The target is a DUF1320 domain-containing protein from the Bacteroidota/Chlorobiota group.

Target sequence: MYTNLNEILLEFSPEELARITGDPSGVTIDQNRVQYAIDNAKDVIDSFLRSRYPTPFDVVPSLVNFIARELAIANLYEYYNHNGFLPPTIAKRKSYAMYLLRQIQEGNLQLDNIGNFVRPTVVVNKMPENRLFNDDLLDSFVEL

Starting nanobody, numbered sequentially along the chain: EVQLVESGGGLVQAGGSLRLSCVASGISIEGAWMAWYRQPPGNERDWVATIRGDKTYYADSVKGRFTVSRDNAKNTLYLQMNSLEPEDTATYYCWDHRSRIWGQGTLVTVSS

Predicted structure:
């Protein structure tokens, strides 16, 4: 498990999560829909990284946890929001997560299994919007 | 600078009650999106309750037993815990969504 409902609830209020997962009254969260979004984020990460790392990870690196959370949040909007609308701020966060994932896949950014970056070529600094954003910005656009 | 300080934890018998407090400084809690989380010994942090504006939300495991509330005059968030069970044993943390700050936690031990 690369992320979970408890971590998603740091970014979504329970009311918002209930609404996006199918309860217009904002009372009941469809946990199966949340788990589906989480599982698909994991599958994407494993697909990108299996050429360089033994996936699935037994000990989840903190960067993998971050990427999984960002992709799961984007999945919730893309799967369940009306017309699949993805808010611009969430789209930007998804793009950064996909950029990081591509950098790991290409060997430009290395992981260790204890959750710290192992630097071969890239130094990652904390960003104001996200704790793992690189100040070099998102001009290195990420493709799916 | 934002600080959250939890208090009110302790040892209590099963079936008992406790009220936890989270005193905030550097922010106003009025209308704020705040939450209680708990970390059982040897386990991950679990969501307990959320308050945002006038609305409250609870994990299924605590619904009907726990109540989150706030006192704007004291800038304090509360968690009233009734009908405590040994499974409620954990370190309880206050969280503020805007600042992304955790409190230091307060330990609750429920003995059988």
């Amino acid at each position: 498990m690369y992320t979970n409902l408890n971590e998603i609830l740091l970014e979504f209020s329970p009311e918002e999560l209930a609404r996006i997962t199918g309860d217009p009254s904002g009372v009941t969260i469809d946990q199966n829909r949340v788990q589906y979004a989480i599982d698909n984020a994991k599958d994407v990460i494993d697909s990108f990284l299996r050429s360089r790392y033994p996936t699935p990870f037994d000990v989840v690196p903190s960067l993998v946890n971050f990427i999984a959370r960002e992709l799961a949040i984007a999945n919730l909007y893309e799967y369940y929001n009306h017309n699949g609308f993805l808010p611009p701020t969430i789209a930007k966060r998804k793009s950064y997560a996909m950029y990081l994932l591509r950098q790991i896949q290409e060997g430009n950014l290395q992981l260790d299994n204890i959750g710290n970056f192992v630097r071969p070529t890239v130094v990652v600094n904390k960003m104001p919007e996200n704790r793992l954003f690189n100040d070099d910005l998102l001009d290195s656009f990420v493709e799916l | 600078e934002v600080q959250l300080v939890e208090s009110g934890g302790g040892l209590v018998q099963a079936g008992g009650s406790l009220r936890l407090s989270c005193v905030a400084s550097g922010i106003s809690i009025e209308g704020a999106w705040m939450a209680w989380y708990r970390q059982p010994p040897g386990n991950e942090r679990d969501w307990v309750a959320t308050i945002r504006g006038d609305k409250t939300y609870y994990a299924d495991s605590v619904k009907g037993r726990f109540t989150v509330s706030r006192d704007n005059a004291k800038n304090t968030l509360y968690l009233q815990m009734n009908s405590l069970e040994p499974e409620d044993t954990a370190t309880y943390y206050c969280w503020d969504h805007r600042s992304r700050i955790w409190g230091q936690g307060t330990l609750v031990t429920v003995s059988s």

All structures and binding outcomes here are computed predictions rather than measurements.

## Design 1: positions 33, 55 and 98

The nanobody first takes three mutations: W33→Y, K55→R and R98→E. In CDR1, W33 lies against target E11, F12 and S13. In CDR2, K55 forms a salt bridge with target E15, close to the like charge of target R19. R98, in CDR3, has no lasting contact.

By the model, this variant is far less likely to bind, and it cannot be placed reliably on the target. Tyrosine's smaller ring may cover the surface less well, but any of the mutations could be responsible. The starting sequence remains the working design.

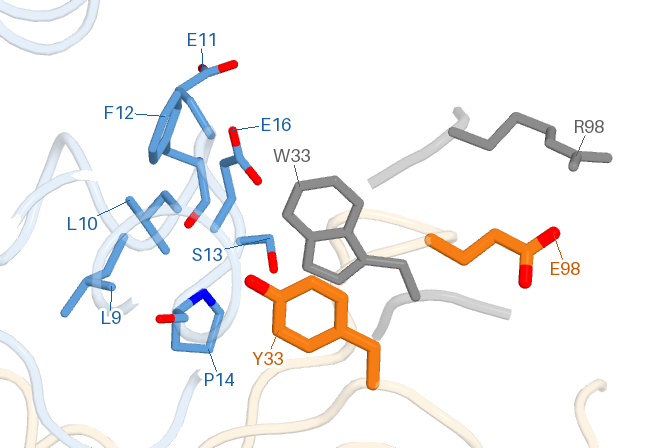
W33→Y and R98→E with target L9 to P14 and E16, showing old side chains in gray, new ones in orange and target residues in blue. The close-ups each come from a single predicted structure, whose polar contacts are dashed; the description keeps to bonds found in a majority of the models.

## Design 2: position 57

Y57→M replaces a CDR2 tyrosine that rests on target P14 and E15 and hydrogen-bonds to E15.

The model rates the result more likely to bind, and it becomes the working design. M57 gives up the hydrogen bond but still touches P14 and E15, and it reaches target V27 and I29. The nanobody's framework Y37 also gains a hydrogen bond to the backbone of target L10. A flexible side chain may let the two surfaces settle together more easily than the rigid ring does.

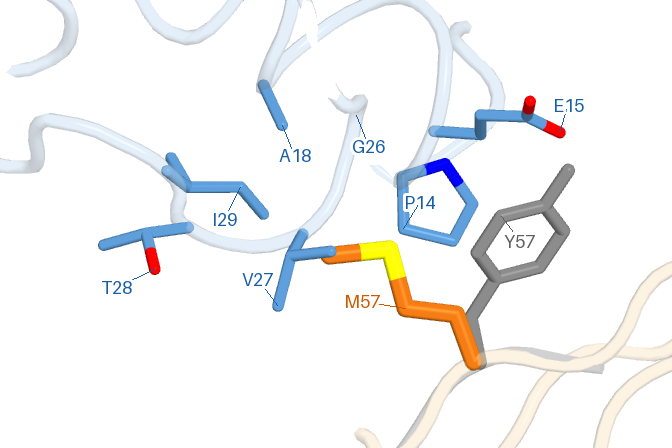
Y57→M with target P14, E15, A18 and G26 to I29, the old binder overlaid on the new pose.

## Design 3: positions 57, 99 and 100

Next come M57→S, S99→H and R100→K. M57 contacts target P14, E15, V27 and I29. In CDR3, S99 has no regular partner, while R100 forms salt bridges with target E11 and D139.

Binding is more likely again, by the model, and all three mutations enter the working design. S57 touches only P14, K100 keeps only the bridge to E11, and H99 stays clear of the target. These reduced contacts do not explain the gain, and no single mutation can be credited. Methionine's longer reach is evidently dispensable in this combination.

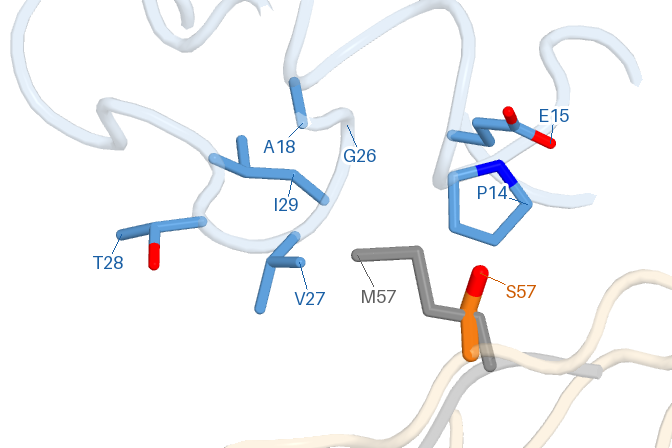
M57→S with target P14, E15, A18 and G26 to I29.

## Design 4: positions 52, 55 and 100

R52→Q, K55→S and K100→E alter three basic residues. In the working design, CDR2's R52 pairs with target E16, K55 lies along target E15, and K100 pairs with target E11.

This design is much less likely to bind, by the model, which finds no convincing placement for it. Removing so much positive charge opposite a run of glutamates is a plausible cause, and E100 could also repel E11. The working design is unchanged.

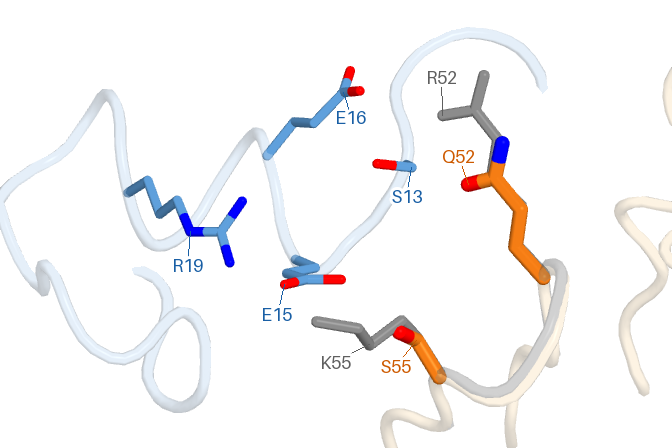
R52→Q and K55→S with target S13, E15, E16 and R19, the variant overlaid on the earlier pose.

## Design 5: position 57

S57→R puts a long, positive side chain in place of the serine that touches target P14.

The predicted likelihood of binding falls sharply, and the mutation is dropped. No dependable pose emerges. Although target E15 is nearby, arginine may be hard to fit beside the nonpolar P14 and V27, where its charge could be partly buried.

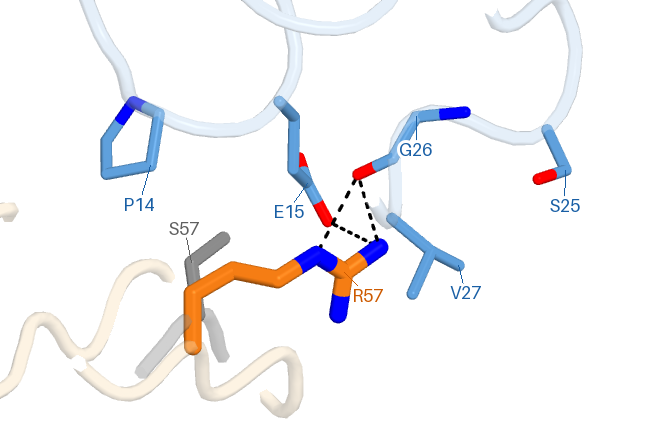
S57→R with target P14, E15 and S25 to V27.

## Design 6: position 52

R52→G removes the side chain that forms a salt bridge with target E16.

By the model, the glycine variant is far less likely to bind, so R52 stays. The complex has no well-defined arrangement. Glycine offers no side-chain contact to replace the bridge and may also loosen CDR2, and either effect could account for the loss.

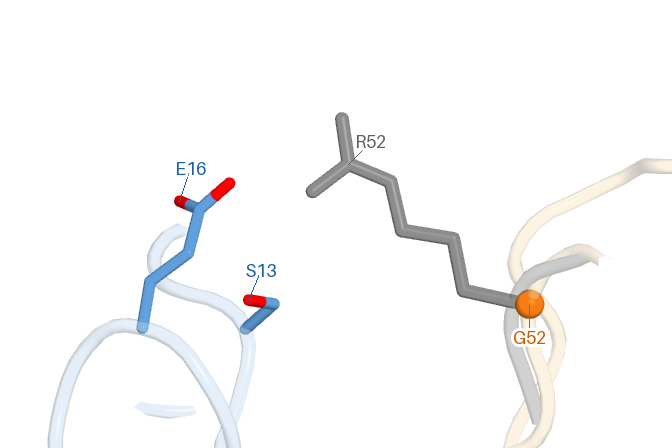
R52→G with target S13 and E16, the variant overlaid on the earlier pose.

## Design 7: position 33

W33→V exchanges the tryptophan spanning target E11, F12 and S13 for a small, branched side chain.

The model considers binding much less likely, and W33 is retained. The variant's position on the target is uncertain. Valine is still hydrophobic, so this single mutation suggests that the site needs the breadth of tryptophan's flat ring system.

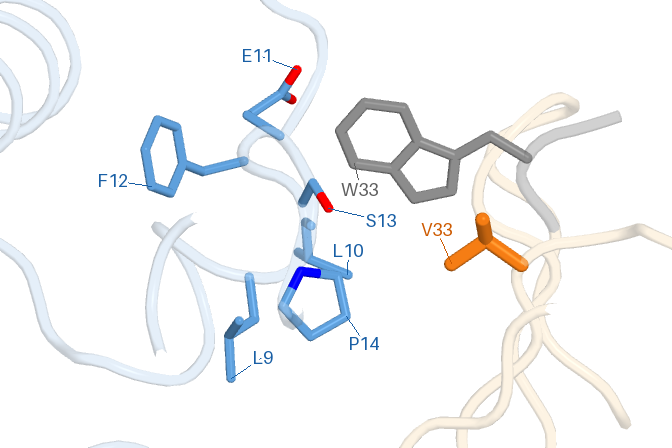
W33→V with target L9 to P14.

## Design 8: position 100

K100→Y substitutes an uncharged aromatic residue for the lysine paired with target E11.

This design is less likely to bind, by the model, and is set aside. Y100 leans against E11 and hydrogen-bonds to it, so the contact survives without the charge attraction. A positive side chain seems to suit this glutamate better.

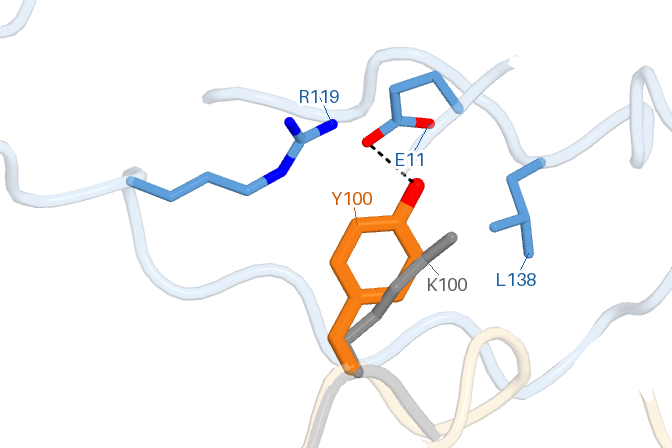
K100→Y with target E11, R119 and L138, the old binder overlaid on the new pose.

## Design 9: positions 33 and 57

W33→K and S57→K introduce lysines where tryptophan covers target E11 to S13 and serine meets target P14.

Together they leave the nanobody far less likely to bind, by the model, and neither is kept. No credible pose is found. The effects cannot be separated, but they echo designs 5 and 7: nearby glutamates probably do not make up for lost ring packing or a charge crowded against proline.

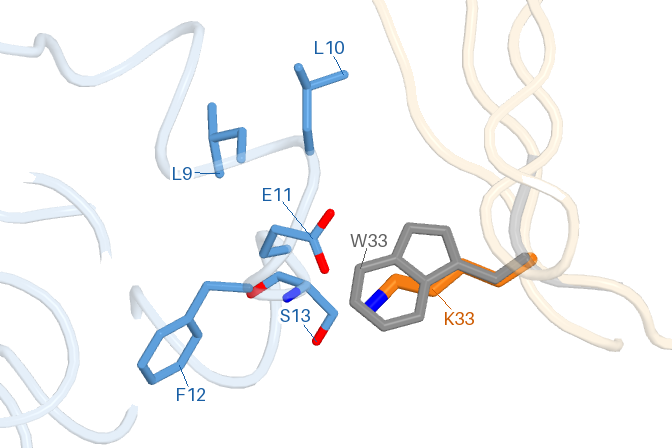
W33→K with target L9 to S13, the variant overlaid on the earlier pose.

## Design 10: position 57

S57→L places a larger, nonpolar residue at the serine's contact with target P14.

The model makes this variant much less likely to bind, and serine stays. Yet L57 touches P14, E15 and V27, much as methionine did, so the contacts do not explain the drop. Leucine's branched shape may be harder to accommodate than a small or unbranched neutral side chain.

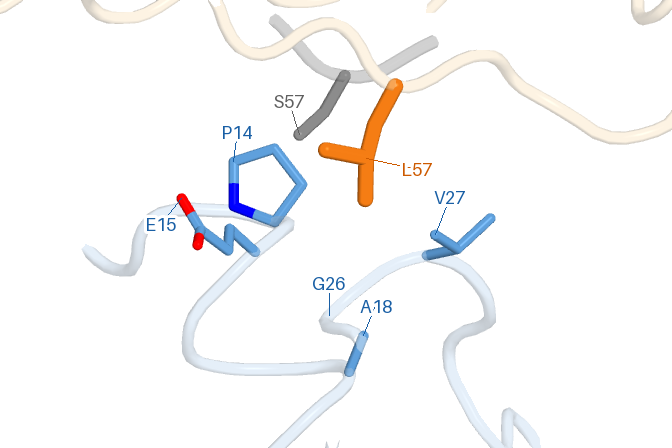
S57→L with target P14, E15, A18, G26 and V27.

## Design 11: positions 57 and 97

S57→Y restores the original tyrosine next to target P14. It comes with H97→V, at a CDR3 histidine that only grazes target L10 and E11 in the working design.

Binding becomes far less likely, by the model, so both are discarded. The pose is unresolved. The return of the ring may undo earlier gains, but H97 could also matter: in the starting nanobody, it hydrogen-bonds to the backbone of L10, which valine's side chain cannot do.

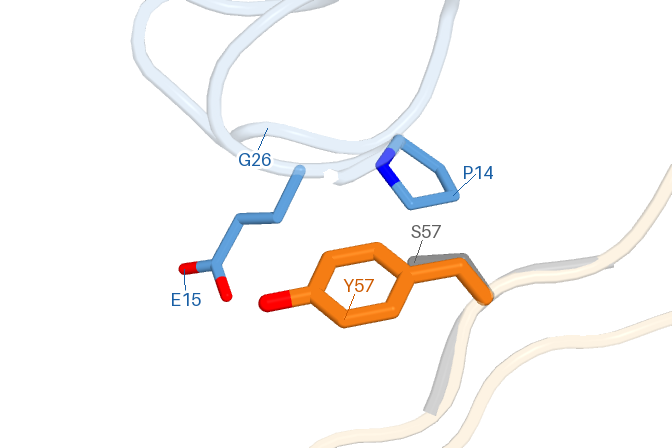
S57→Y with target P14, E15 and G26, the variant overlaid on the earlier pose.

## Design 12: position 95

W95→R changes a CDR3 tryptophan that sits against target L10, a leucine also contacted by the nanobody's Y37 and W102.

By the model, the arginine variant is much less likely to bind, and W95 remains. No trustworthy complex is predicted. The mutation probably breaks up the aromatic cluster around L10 and puts a charge where a nonpolar surface is needed.

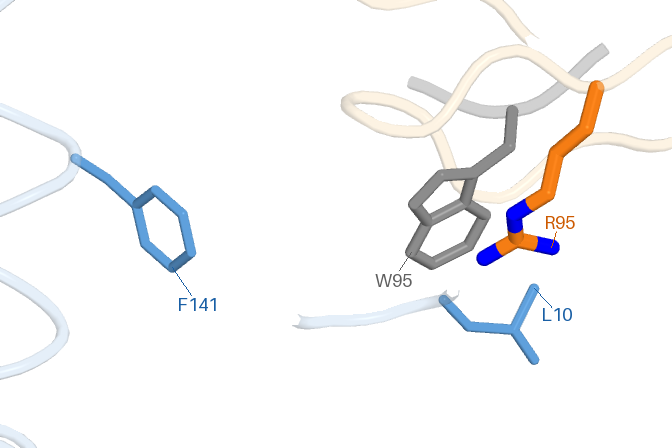
W95→R with target L10 and F141.

## Design 13: positions 50, 52 and 57

T50→A, R52→V and S57→G shorten three CDR2 side chains. T50 and S57 both touch target P14, and R52 pairs with target E16.

The model judges the combination far less likely to bind, and the working design stands. The nanobody finds no clear seat on the target. Trimming the contacts around P14 while leaving position 52 without a polar group may remove too much of the CDR2 surface.

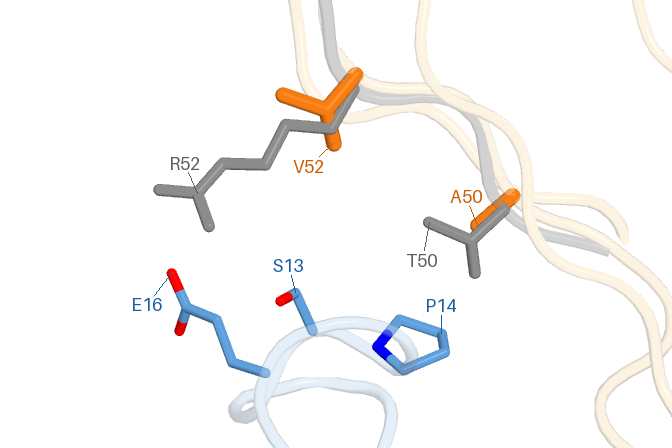
R52→V and T50→A with target S13, P14 and E16, the variant overlaid on the earlier pose.

## Design 14: positions 33 and 52

W33→F puts a smaller ring over target E11, F12 and S13, while R52→S shortens the partner of target E16.

This pair is also much less likely to bind, by the model, and is not carried forward. The pose shifts: F33 keeps F12 and S13 but loses E11, and S52 makes no lasting contact. A new hydrogen bond from the nanobody's W95 to the backbone of target L10 apparently cannot offset those losses.

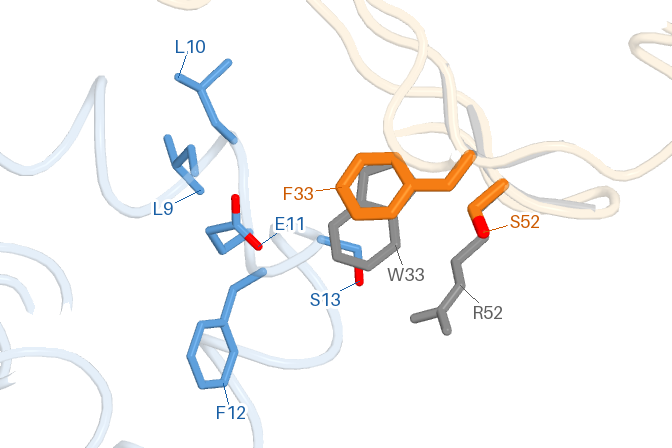
W33→F and R52→S with target L9 to S13, the old binder overlaid on the new pose.

## Design 15: positions 50, 95 and 97

The mutations here are T50→Y, W95→R and H97→I. T50 meets target P14, W95 lies against target L10, and H97 brushes L10 and E11.

The modelled chance of binding drops steeply, and none is adopted. The placement is again unreliable. W95→R causes a large loss on its own in design 12, so this result says little about the other two mutations.

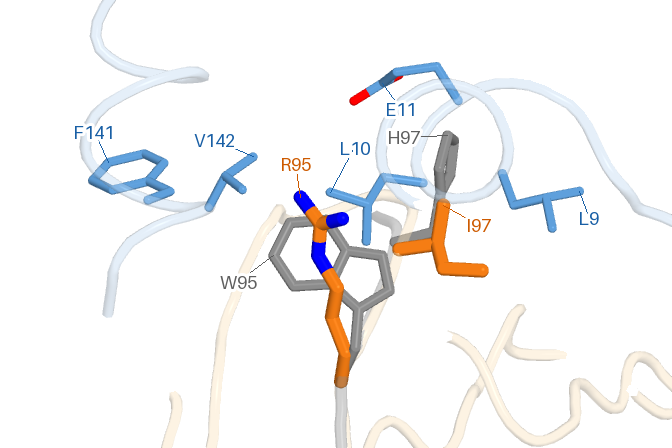
H97→I and W95→R with target L9 to E11, F141 and V142, the variant overlaid on the earlier pose.

## Design 16: positions 52 and 55

R52→E reverses the charge that pairs with target E16, and K55→R replaces the lysine lying along target E15.

By the model, this nanobody is more likely to bind, and it becomes the working design. E52 now rests against target S13 and hydrogen-bonds to it, although it sits near the like charge of E15. R55 lies along E15 and forms a salt bridge with it, which may offset that repulsion. Neither mutation is tested alone, but the pair shows that the bridge to E16 can be replaced.

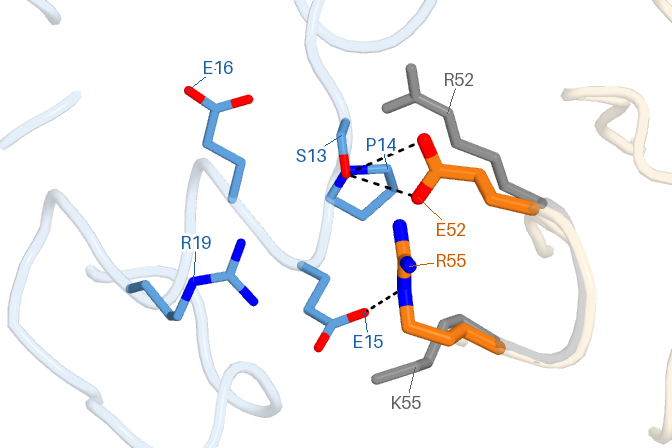
R52→E and K55→R with target S13 to E16 and R19.

## What this target wants

Design 16 is the best overall, carrying R52→E, K55→R, Y57→S, S99→H and R100→K. By the model, it is far more likely to bind than the starting nanobody, with moderate confidence in the interface.

Final sequence: EVQLVESGGGLVQAGGSLRLSCVASGISIEGAWMAWYRQPPGNERDWVATIEGDRTSYADSVKGRFTVSRDNAKNTLYLQMNSLEPEDTATYYCWDHRHKIWGQGTLVTVSS

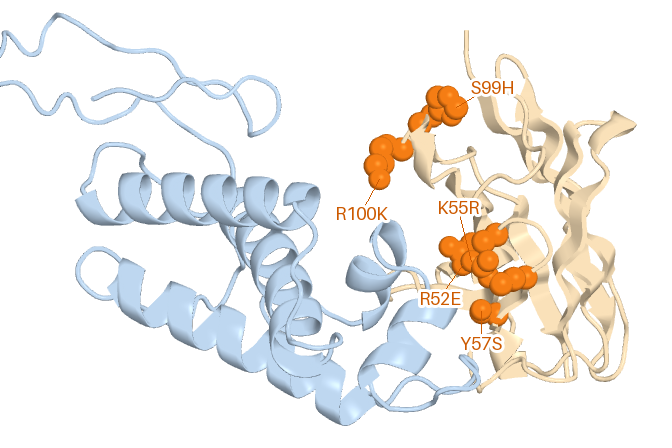
The whole final complex, with the target in pale blue, the binder in pale orange and side chains that differ from the start as orange spheres.

The predictions favor an aromatic surface over the target's N6 to P14 stretch. The nanobody's W33 covers E11 to S13, its W47 meets L9 and P14, and its Y37, W95 and W102 gather around L10. Framework residues 37 and 45 to 47 hydrogen-bond to target N6, and K63 to the backbone of target V27, though these framework positions are never varied.

Beside target P14, the predictions favor compact, neutral residues, with T50 retained and serine at 57, where methionine also works. Position 52 seems to need a polar side chain long enough to find a partner: arginine for target E16, or glutamate for target S13 when R55 pairs with E15. At 100, lysine is preferred to tyrosine, although its bridge to E11 is not among the final design's contacts.

The changes the predictions discourage are shrinking W33, putting a charge at 95, placing arginine or leucine at 57, and removing the contact at 52 without a replacement. Neither extra contacts nor extra positive charge is enough by itself to improve predicted binding to this target.